Variants of a minibinder against a YCII-related domain-containing protein

The target is a YCII-related domain-containing protein from Pseudomonadota, possibly one domain of it: MFIVLLKFSDNKAKAGQFMDGHKAWLKRGFDDGIFLMSGSLKPQLGGGIMAHNTSREALEARVNDDPFVTHGIVVPEIIEIEPSQRQPQLEGLFG

Starting binder: SSEEKKQRRLQQLRNFQSNTQDDFQFFKAMMAAKIQQAEEEGEEEAAEEAKETKAAVTAFFKEFLKQLQERIQKLEAQ

Predicted structure:
């Protein structure tokens, strides 16, 4: 599970120019089964995306294709939530 | 049969719901630890940013879990 934060930069006024490309990019992520939900971050921080069914590396490449990212409208951050992340086994199990 | 397909779909949704709830609990614990460490180190801006991130992502998880529960309930009622 991943959370993608698309935080607005000083260039957010340019968002209208690239909005159609951004929406197409979002649709591709949903169509590919990677994006589960998207919406606004409050208070007006930008956009958020919940993603799954991908590696971190593949998700980074996908996010960097967003026209909002390539034109500096947003700065992306990816938060990884690994459901399969295991705690270390106990040291001295045979102590 | 139609009933067998329904029960398989319900099991998939319930498993996904359980995994998503685990992810949410892990996220909350991770963010709480990040906030505590930032506060102990006197990094007030980092602590505040982490609190905002925790709140925003918590809202995403809660909305997603609500939609997932509604889908399960609708399928159960069929």
């Amino acid at each position: 599970m991943f959370i993608v934060l698309l935080k607005f930069s000083d260039n957010k006024a340019k968002a209208g120019q690239f909005m159609d490309g951004h929406k197409a990019w979002l649709k591709r992520g949903f169509d590919d089964g990677i994006f589960l939900m998207s919406g606004s971050l409050k208070p007006q921080l930008g956009g958020g995306i919940m993603a799954h069914n991908t590696s971190r590396e593949a998700l980074e490449a996908r996010v960097n294709d967003d026209p909002f990212v390539t034109h500096g409208i947003v700065v992306p951050e990816i938060i990884e939530i690994e459901p399969s992340q295991r705690q270390p086994q106990l040291e001295g199990l045979f102590g | 049969s139609s009933e067998e397909k329904k029960q398989r779909r319900l099991q998939q949704l319930r498993n996904f719901q359980s995994n998503t709830q685990d992810d949410f609990q892990f996220f909350k614990a991770m963010m709480a630890a990040k906030i505590q460490q930032a506060e102990e180190e006197g990094e007030e801006e980092a602590a505040e940013e982490a609190k905002e991130t925790k709140a925003a992502v918590t809202a995403f998880f809660k909305e997603f879990l609500k939609q997932l529960q509604e889908r399960i309930q609708k399928l159960e009622a069929q």

All structures and outcomes here are computed, not measured.

1. Q: In binder helix 2, Ala56 grazes target Leu41 and Lys42, while Phe60 rests on target Met37, Gly39, Gly48 and Met50. Does p.Ala56Leu/p.Phe60Tyr make the binder weaker? A: Yes, it is predicted to be weaker, so the start remains the incumbent. No reliable pose emerges, leaving crowding by the larger side chains only a guess.

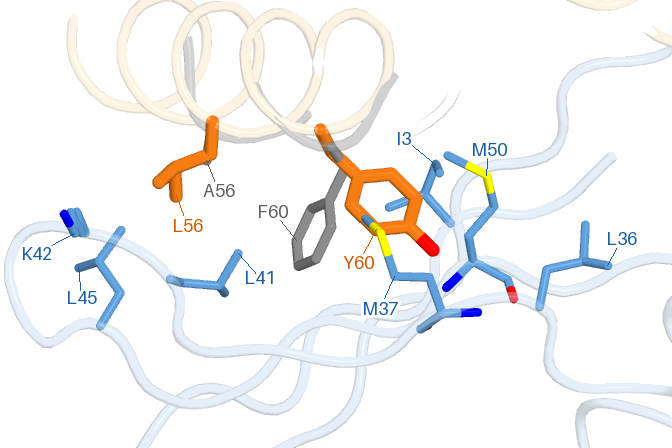
Edits p.Ala56Leu/p.Phe60Tyr overlaid on the earlier pose near target Met37, Leu41 and Met50, with old side chains gray, new ones orange and target residues blue. Throughout, dashed lines are the polar contacts of just the one model drawn; only those that persist from model to model count as bonds in the text.

2. Q: Binder Phe26, in helix 1, brushes target Ile81, and binder Phe60 covers the patch around target Gly48. Is p.Phe26Val/p.Phe60Met a downgrade? A: No, it is a predicted upgrade and becomes the incumbent. Val26 settles against target Ile81, and Met60 reaches target Ile3, Leu41, Gly48 and Ile49. Either may fit these nonpolar strands better than a rigid ring.

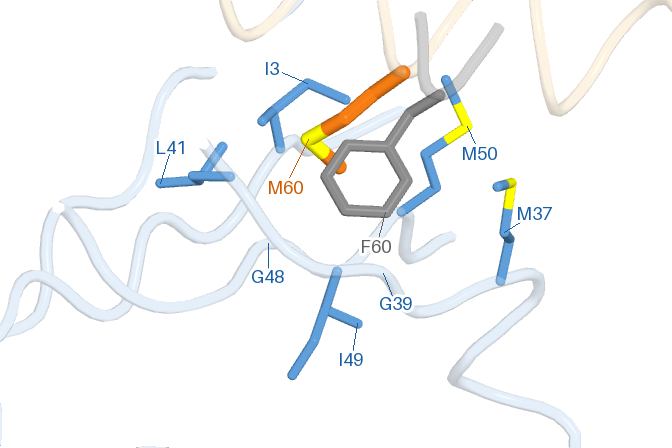
Edit p.Phe60Met among target Ile3, Leu41, Gly48 and Ile49.

3. Q: In binder helix 2, Val57 touches target Ile3 and Glu63 touches target Met37. Would p.Val57Tyr/p.Glu63Trp bind better or worse than the incumbent? A: Far worse, by prediction. The variant cannot be placed with confidence; perhaps there is too little room for one or both rings.

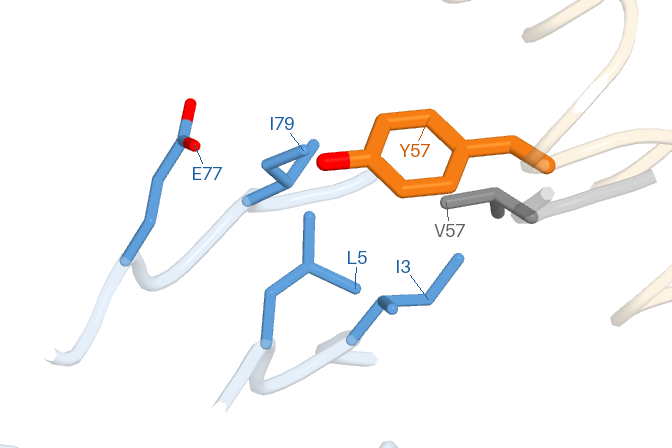
Edit p.Val57Tyr near target Ile3, Leu5, Glu77 and Ile79.

4. Q: Binder Met31, in helix 1, and Ala59, in helix 2, make no lasting target contact. Can p.Met31Tyr/p.Ala59Asp out-bind the incumbent? A: Yes, in the prediction it can, and both edits are kept. Tyr31 meets target Ile79, Asp59 stays free, and a shifted pose brings binder Phe16 against target His52. The tyrosine plausibly extends the covered hydrophobic surface, though neither edit is tested alone.

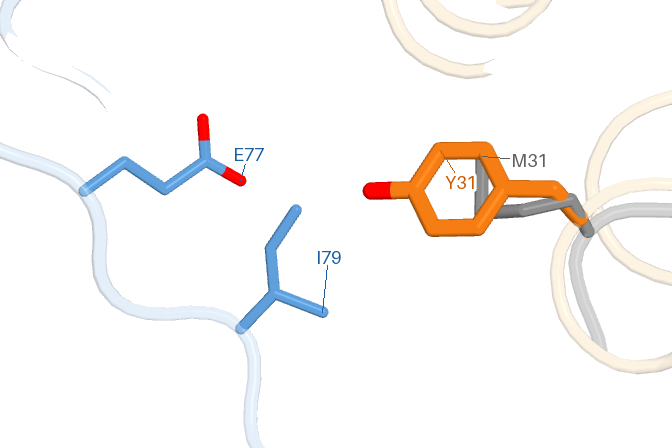
Edit p.Met31Tyr beside target Glu77 and Ile79.

5. Q: Ser18 and Asn19, in binder helix 1, have no steady target partner. How does p.Ser18Ala/p.Asn19Met compare with the incumbent? A: It probably underperforms. Ala18 stays free and Met19 only skims target Met1. The binder moves, separating its Phe16, Phe27 and Val57 from target His52, Ile81 and Ile3, respectively, which may outweigh so light a gain.

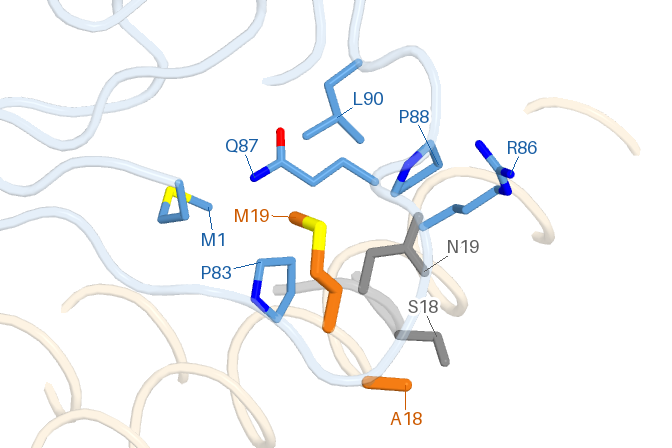
Edits p.Ser18Ala/p.Asn19Met near target Met1, Pro83 and Gln87.

6. Q: Binder Asp23, in helix 1, contacts target Met1 and Ile81, while binder Met60 now spans target Ile3, Leu41, Gly48, Ile49 and Met50. Does p.Asp23Leu/p.Met60Phe damage binding? A: It does; predicted binding suffers badly. No trustworthy pose is available to explain it. A preference for flexible methionine would agree with variant 2, but losing the aspartate could also matter.

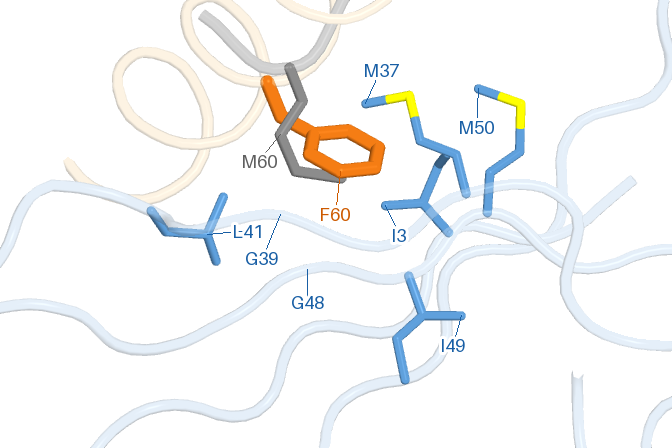
Edit p.Met60Phe among target Ile3, Leu41, Gly48 and Met50.

7. Q: In binder helix 2, Glu49 forms a salt bridge with target Lys7, and Phe61 lies on target Ile3, Met50 and Ile81. Does p.Glu49Pro/p.Phe61Trp weaken the binder? A: Yes, it is modelled as much weaker. Trp61 adds target Met1 and binder Glu52 finds target Leu45, but the bridge disappears. Binder Met60 also loses target Leu41 and Ile49, and binder Phe16 loses target His52. Proline may distort the helix, and tryptophan may displace its neighbour.

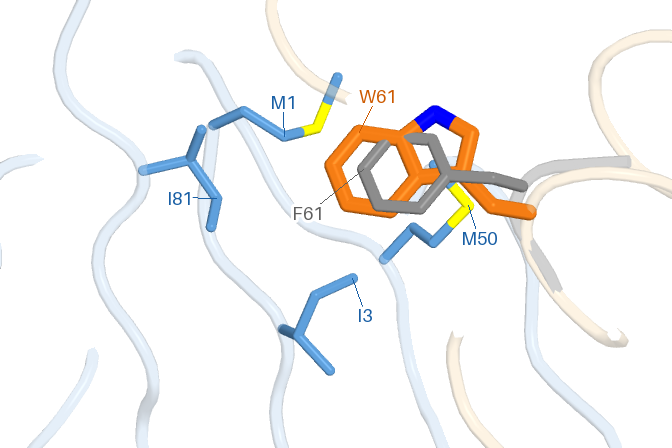
Edit p.Phe61Trp against target Met1, Ile3, Met50 and Ile81.

8. Q: Binder Asp23 touches target Met1 and Ile81, and Phe64, in binder helix 2, covers target Leu36, Met37 and Met50. Should p.Asp23Trp/p.Phe64Met count as a downgrade? A: Yes, a predicted downgrade. Trp23 reaches target Met1, Leu36 and Met50, while Met64 gives up that leucine. As the pose shifts, binder Phe16 trades target His52 for Met37 and Leu90, and binder Met60 and Glu63 leave target Met50 and Met37, respectively. The bulky indole may be rearranging the packing.

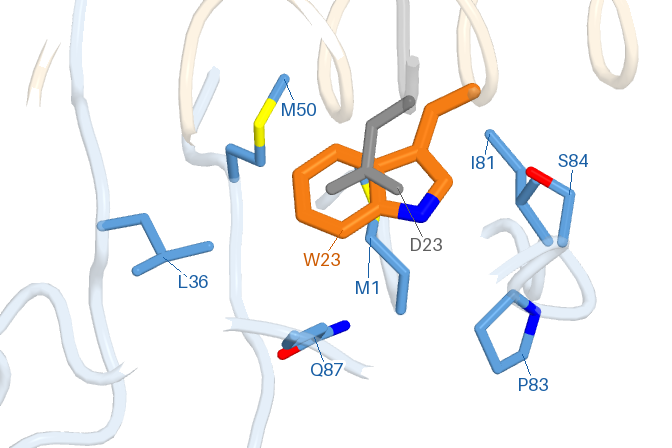
Edit p.Asp23Trp near target Met1, Leu36, Met50 and Ile81.

9. Q: Asp22, in binder helix 1, has no stable contact, whereas binder Phe64 sits on target Leu36, Met37 and Met50. Would p.Asp22Gln/p.Phe64Leu bind better or worse? A: Neither; predicted binding is about the same, and the incumbent stays. Gln22 is free, Leu64 retains target Met37 and Met50, and a shift takes binder Met60 off target Ile3. Leucine seems to preserve enough nonpolar packing.

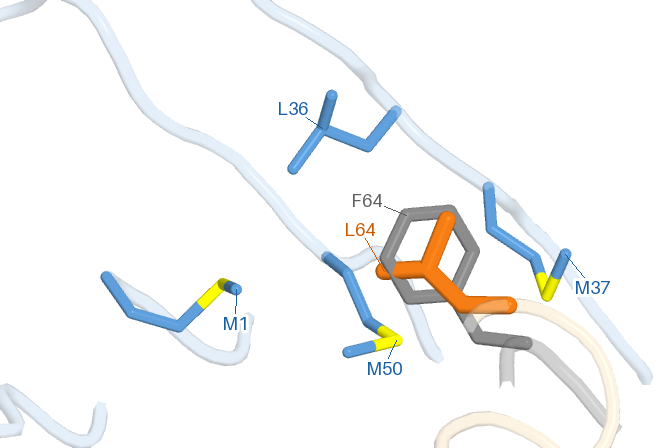
Edit p.Phe64Leu beside target Leu36, Met37 and Met50.

10. Q: With binder Asp22 free and binder Phe61 on target Ile3, Met50 and Ile81, can p.Asp22Pro/p.Phe61Trp out-bind the incumbent? A: No, it is predicted to fall short. Pro22 grazes target Ser84, Trp61 keeps the old partners, and binder Phe27 gains target Ile3. However, binder Met60 loses target Ile3 and Ile49, and binder Phe16 leaves target His52. As in variant 7, a helical proline or the larger ring could be responsible.

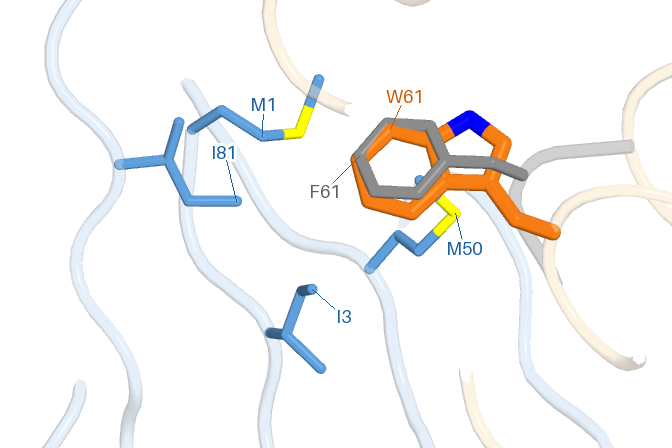
Edit p.Phe61Trp with target Met1, Ile3, Met50 and Ile81.

11. Q: In binder helix 1, Phe16 leans on target Leu36 and His52, and Asp22 remains unpartnered. How does p.Phe16Leu/p.Asp22Gln affect the design? A: It probably outperforms the incumbent, and takes its place. Leu16 keeps target Leu36, Gln22 brushes target Phe94, and binder Met60 leaves target Met50. These contacts do not readily explain the gain.

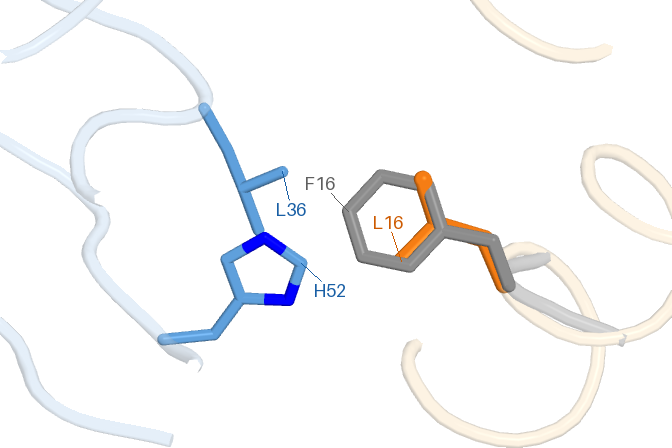
Edit p.Phe16Leu near target Leu36 and His52, with the old binder overlaid on the new pose.

12. Q: In binder helix 1, Val26 rests on target Ile81 and Met30 lightly touches target Ile79, Glu80 and Ile81. Does p.Val26Leu/p.Met30His harm binding? A: It does; computed binding suffers. Leu26 meets target Ser84 instead, and His30 holds no contact. The likely cost is reduced cover over the strand's isoleucines.

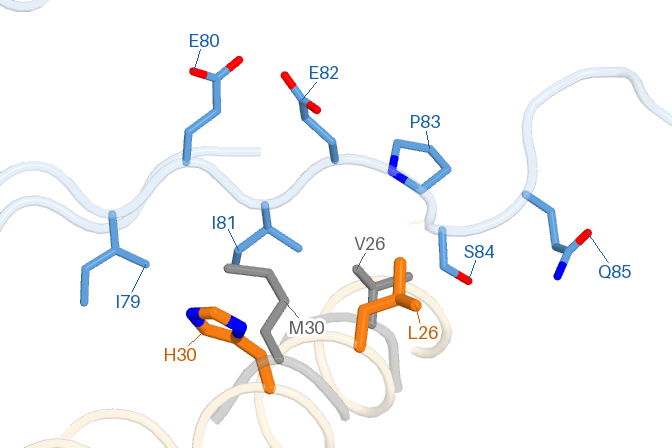
Edits p.Val26Leu/p.Met30His along target Ile79, Glu80, Ile81 and Ser84.

13. Q: Binder Gln22 skims target Phe94, and binder Glu49 pairs with target Lys7. Does p.Gln22Glu/p.Glu49Asp make a weaker binder? A: No, predicted binding is essentially unchanged, and the incumbent stays. Glu22 brushes target Ser84 and Gln85, while the shorter Asp49 loses the salt bridge. That bridge may contribute little, unless the other edit compensates.

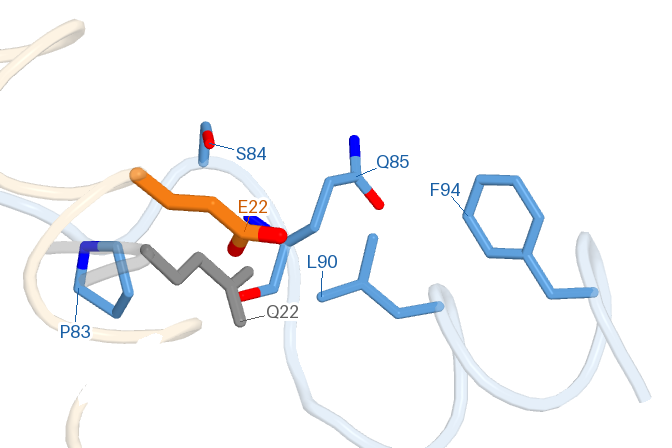
Edit p.Gln22Glu near target Ser84, Gln85 and Phe94.

14. Q: Binder Gln22 grazes target Phe94, and binder Asp23 lies against target Met1 and Ile81. Is p.Gln22Ile/p.Asp23Val a downgrade? A: Yes, a large predicted one. Val23 keeps the old partners and, with binder Ile22 and Asn19, meets target Pro83. In the shifted pose, binder Phe27 swaps target Ile81 for Ile3, binder Met30 replaces Tyr31 on target Ile79, and binder Met60 loses target Ile49. The greasy, beta-branched pair may draw helix 1 toward the target loop or destabilize the helix.

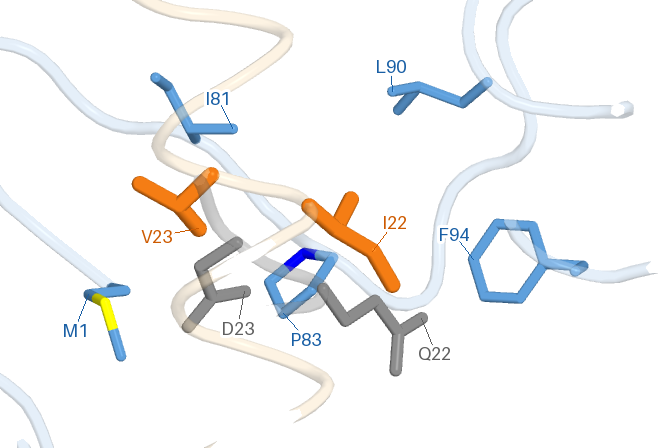
Edits p.Gln22Ile/p.Asp23Val beside target Met1, Ile81 and Pro83.

15. Q: Binder Gln22 just reaches target Phe94, and binder Val26 contacts target Ile81. Would p.Gln22Asp/p.Val26Gln bind better or worse? A: Neither; it is expected to bind about the same and is not adopted. Asp22 is free, while Gln26 still meets target Ile81, presumably through its methylene groups. Keeping that contact may matter more than being strictly nonpolar.

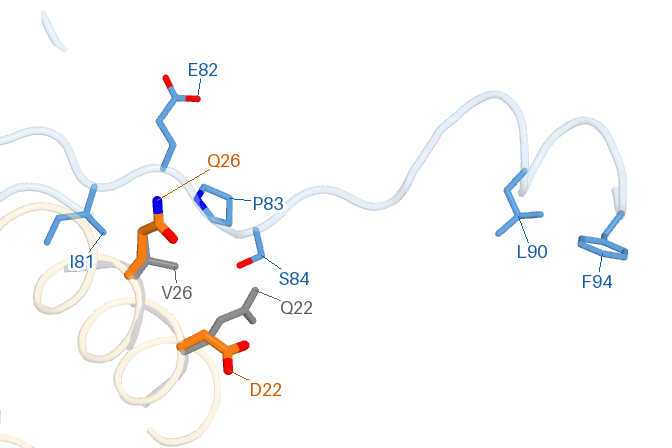
Edits p.Gln22Asp/p.Val26Gln near target Ile81, Ser84 and Phe94.

16. Q: Binder Leu16 touches target Leu36, and binder Phe64 covers target Leu36, Met37 and Met50. Can p.Leu16Phe/p.Phe64Glu out-bind the incumbent? A: No, the prediction falls far short. The pose shifts, Phe16 adds target Phe94, and binder Met60 regains target Met50. Glu64 keeps only target Met37 and Met50. A charge against these nonpolar residues is probably costly, although the edit at position 16 may contribute.

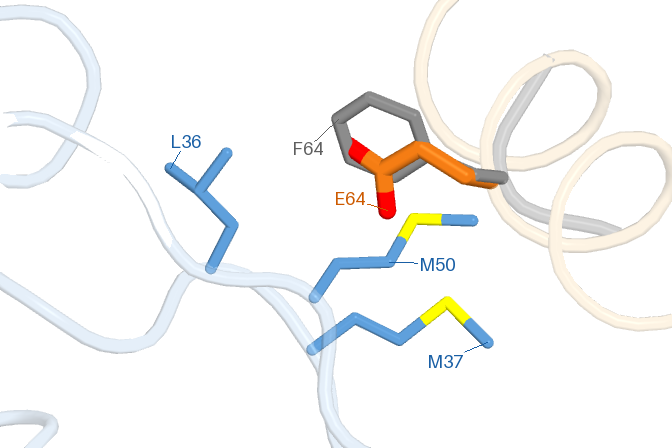
Edit p.Phe64Glu against target Leu36, Met37 and Met50, with the old binder overlaid on the new pose.

The best design overall is variant 11, which carries p.Phe16Leu/p.Asp22Gln/p.Phe26Val/p.Met31Tyr/p.Ala59Asp/p.Phe60Met. It has a confidently modelled interface and is predicted to bind far better than the start.

Final binder: SSEEKKQRRLQQLRNLQSNTQQDFQVFKAMYAAKIQQAEEEGEEEAAEEAKETKAAVTDMFKEFLKQLQERIQKLEAQ

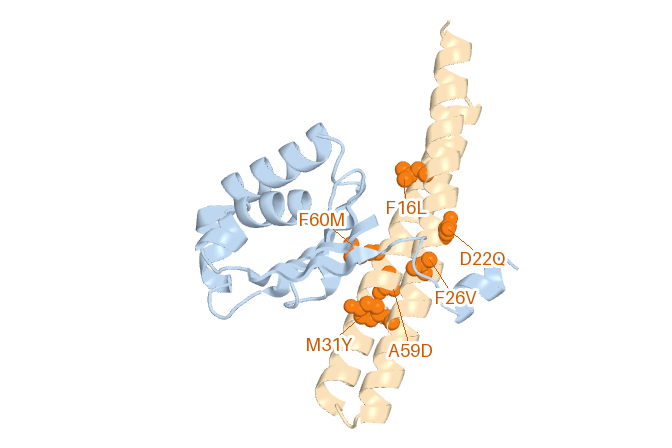
The final complex, with the target pale blue, the binder pale orange and side chains that differ from the start as orange spheres.

The predictions favor a binder that covers the target's hydrophobic strands with closely fitting side chains. On binder helix 2, that means compact Val57 on target Ile3, flexible Met60 near target Leu41 and Ile49, and Phe61 across target Met1, Ile3, Met50 and Ile81. Binder position 64 suits phenylalanine or leucine on target Met37 and Met50, with binder Glu63 alongside. On helix 1, they favor Leu16 on target Leu36, small polar Thr20 and Asp23 by target Met1, Val26 and Phe27 on target Ile81, and aromatic Tyr31 on target Ile79. Binder position 22 accepts several polar residues, and the salt bridge to target Lys7 appears dispensable.

Because the edits come in pairs, warnings about single binder positions are inferences. The predictions disfavor aromatic rings at 57, 60 and 63, tryptophan at 61, hydrophobic replacements for Asp23, a negative charge at 64, and proline within either helix.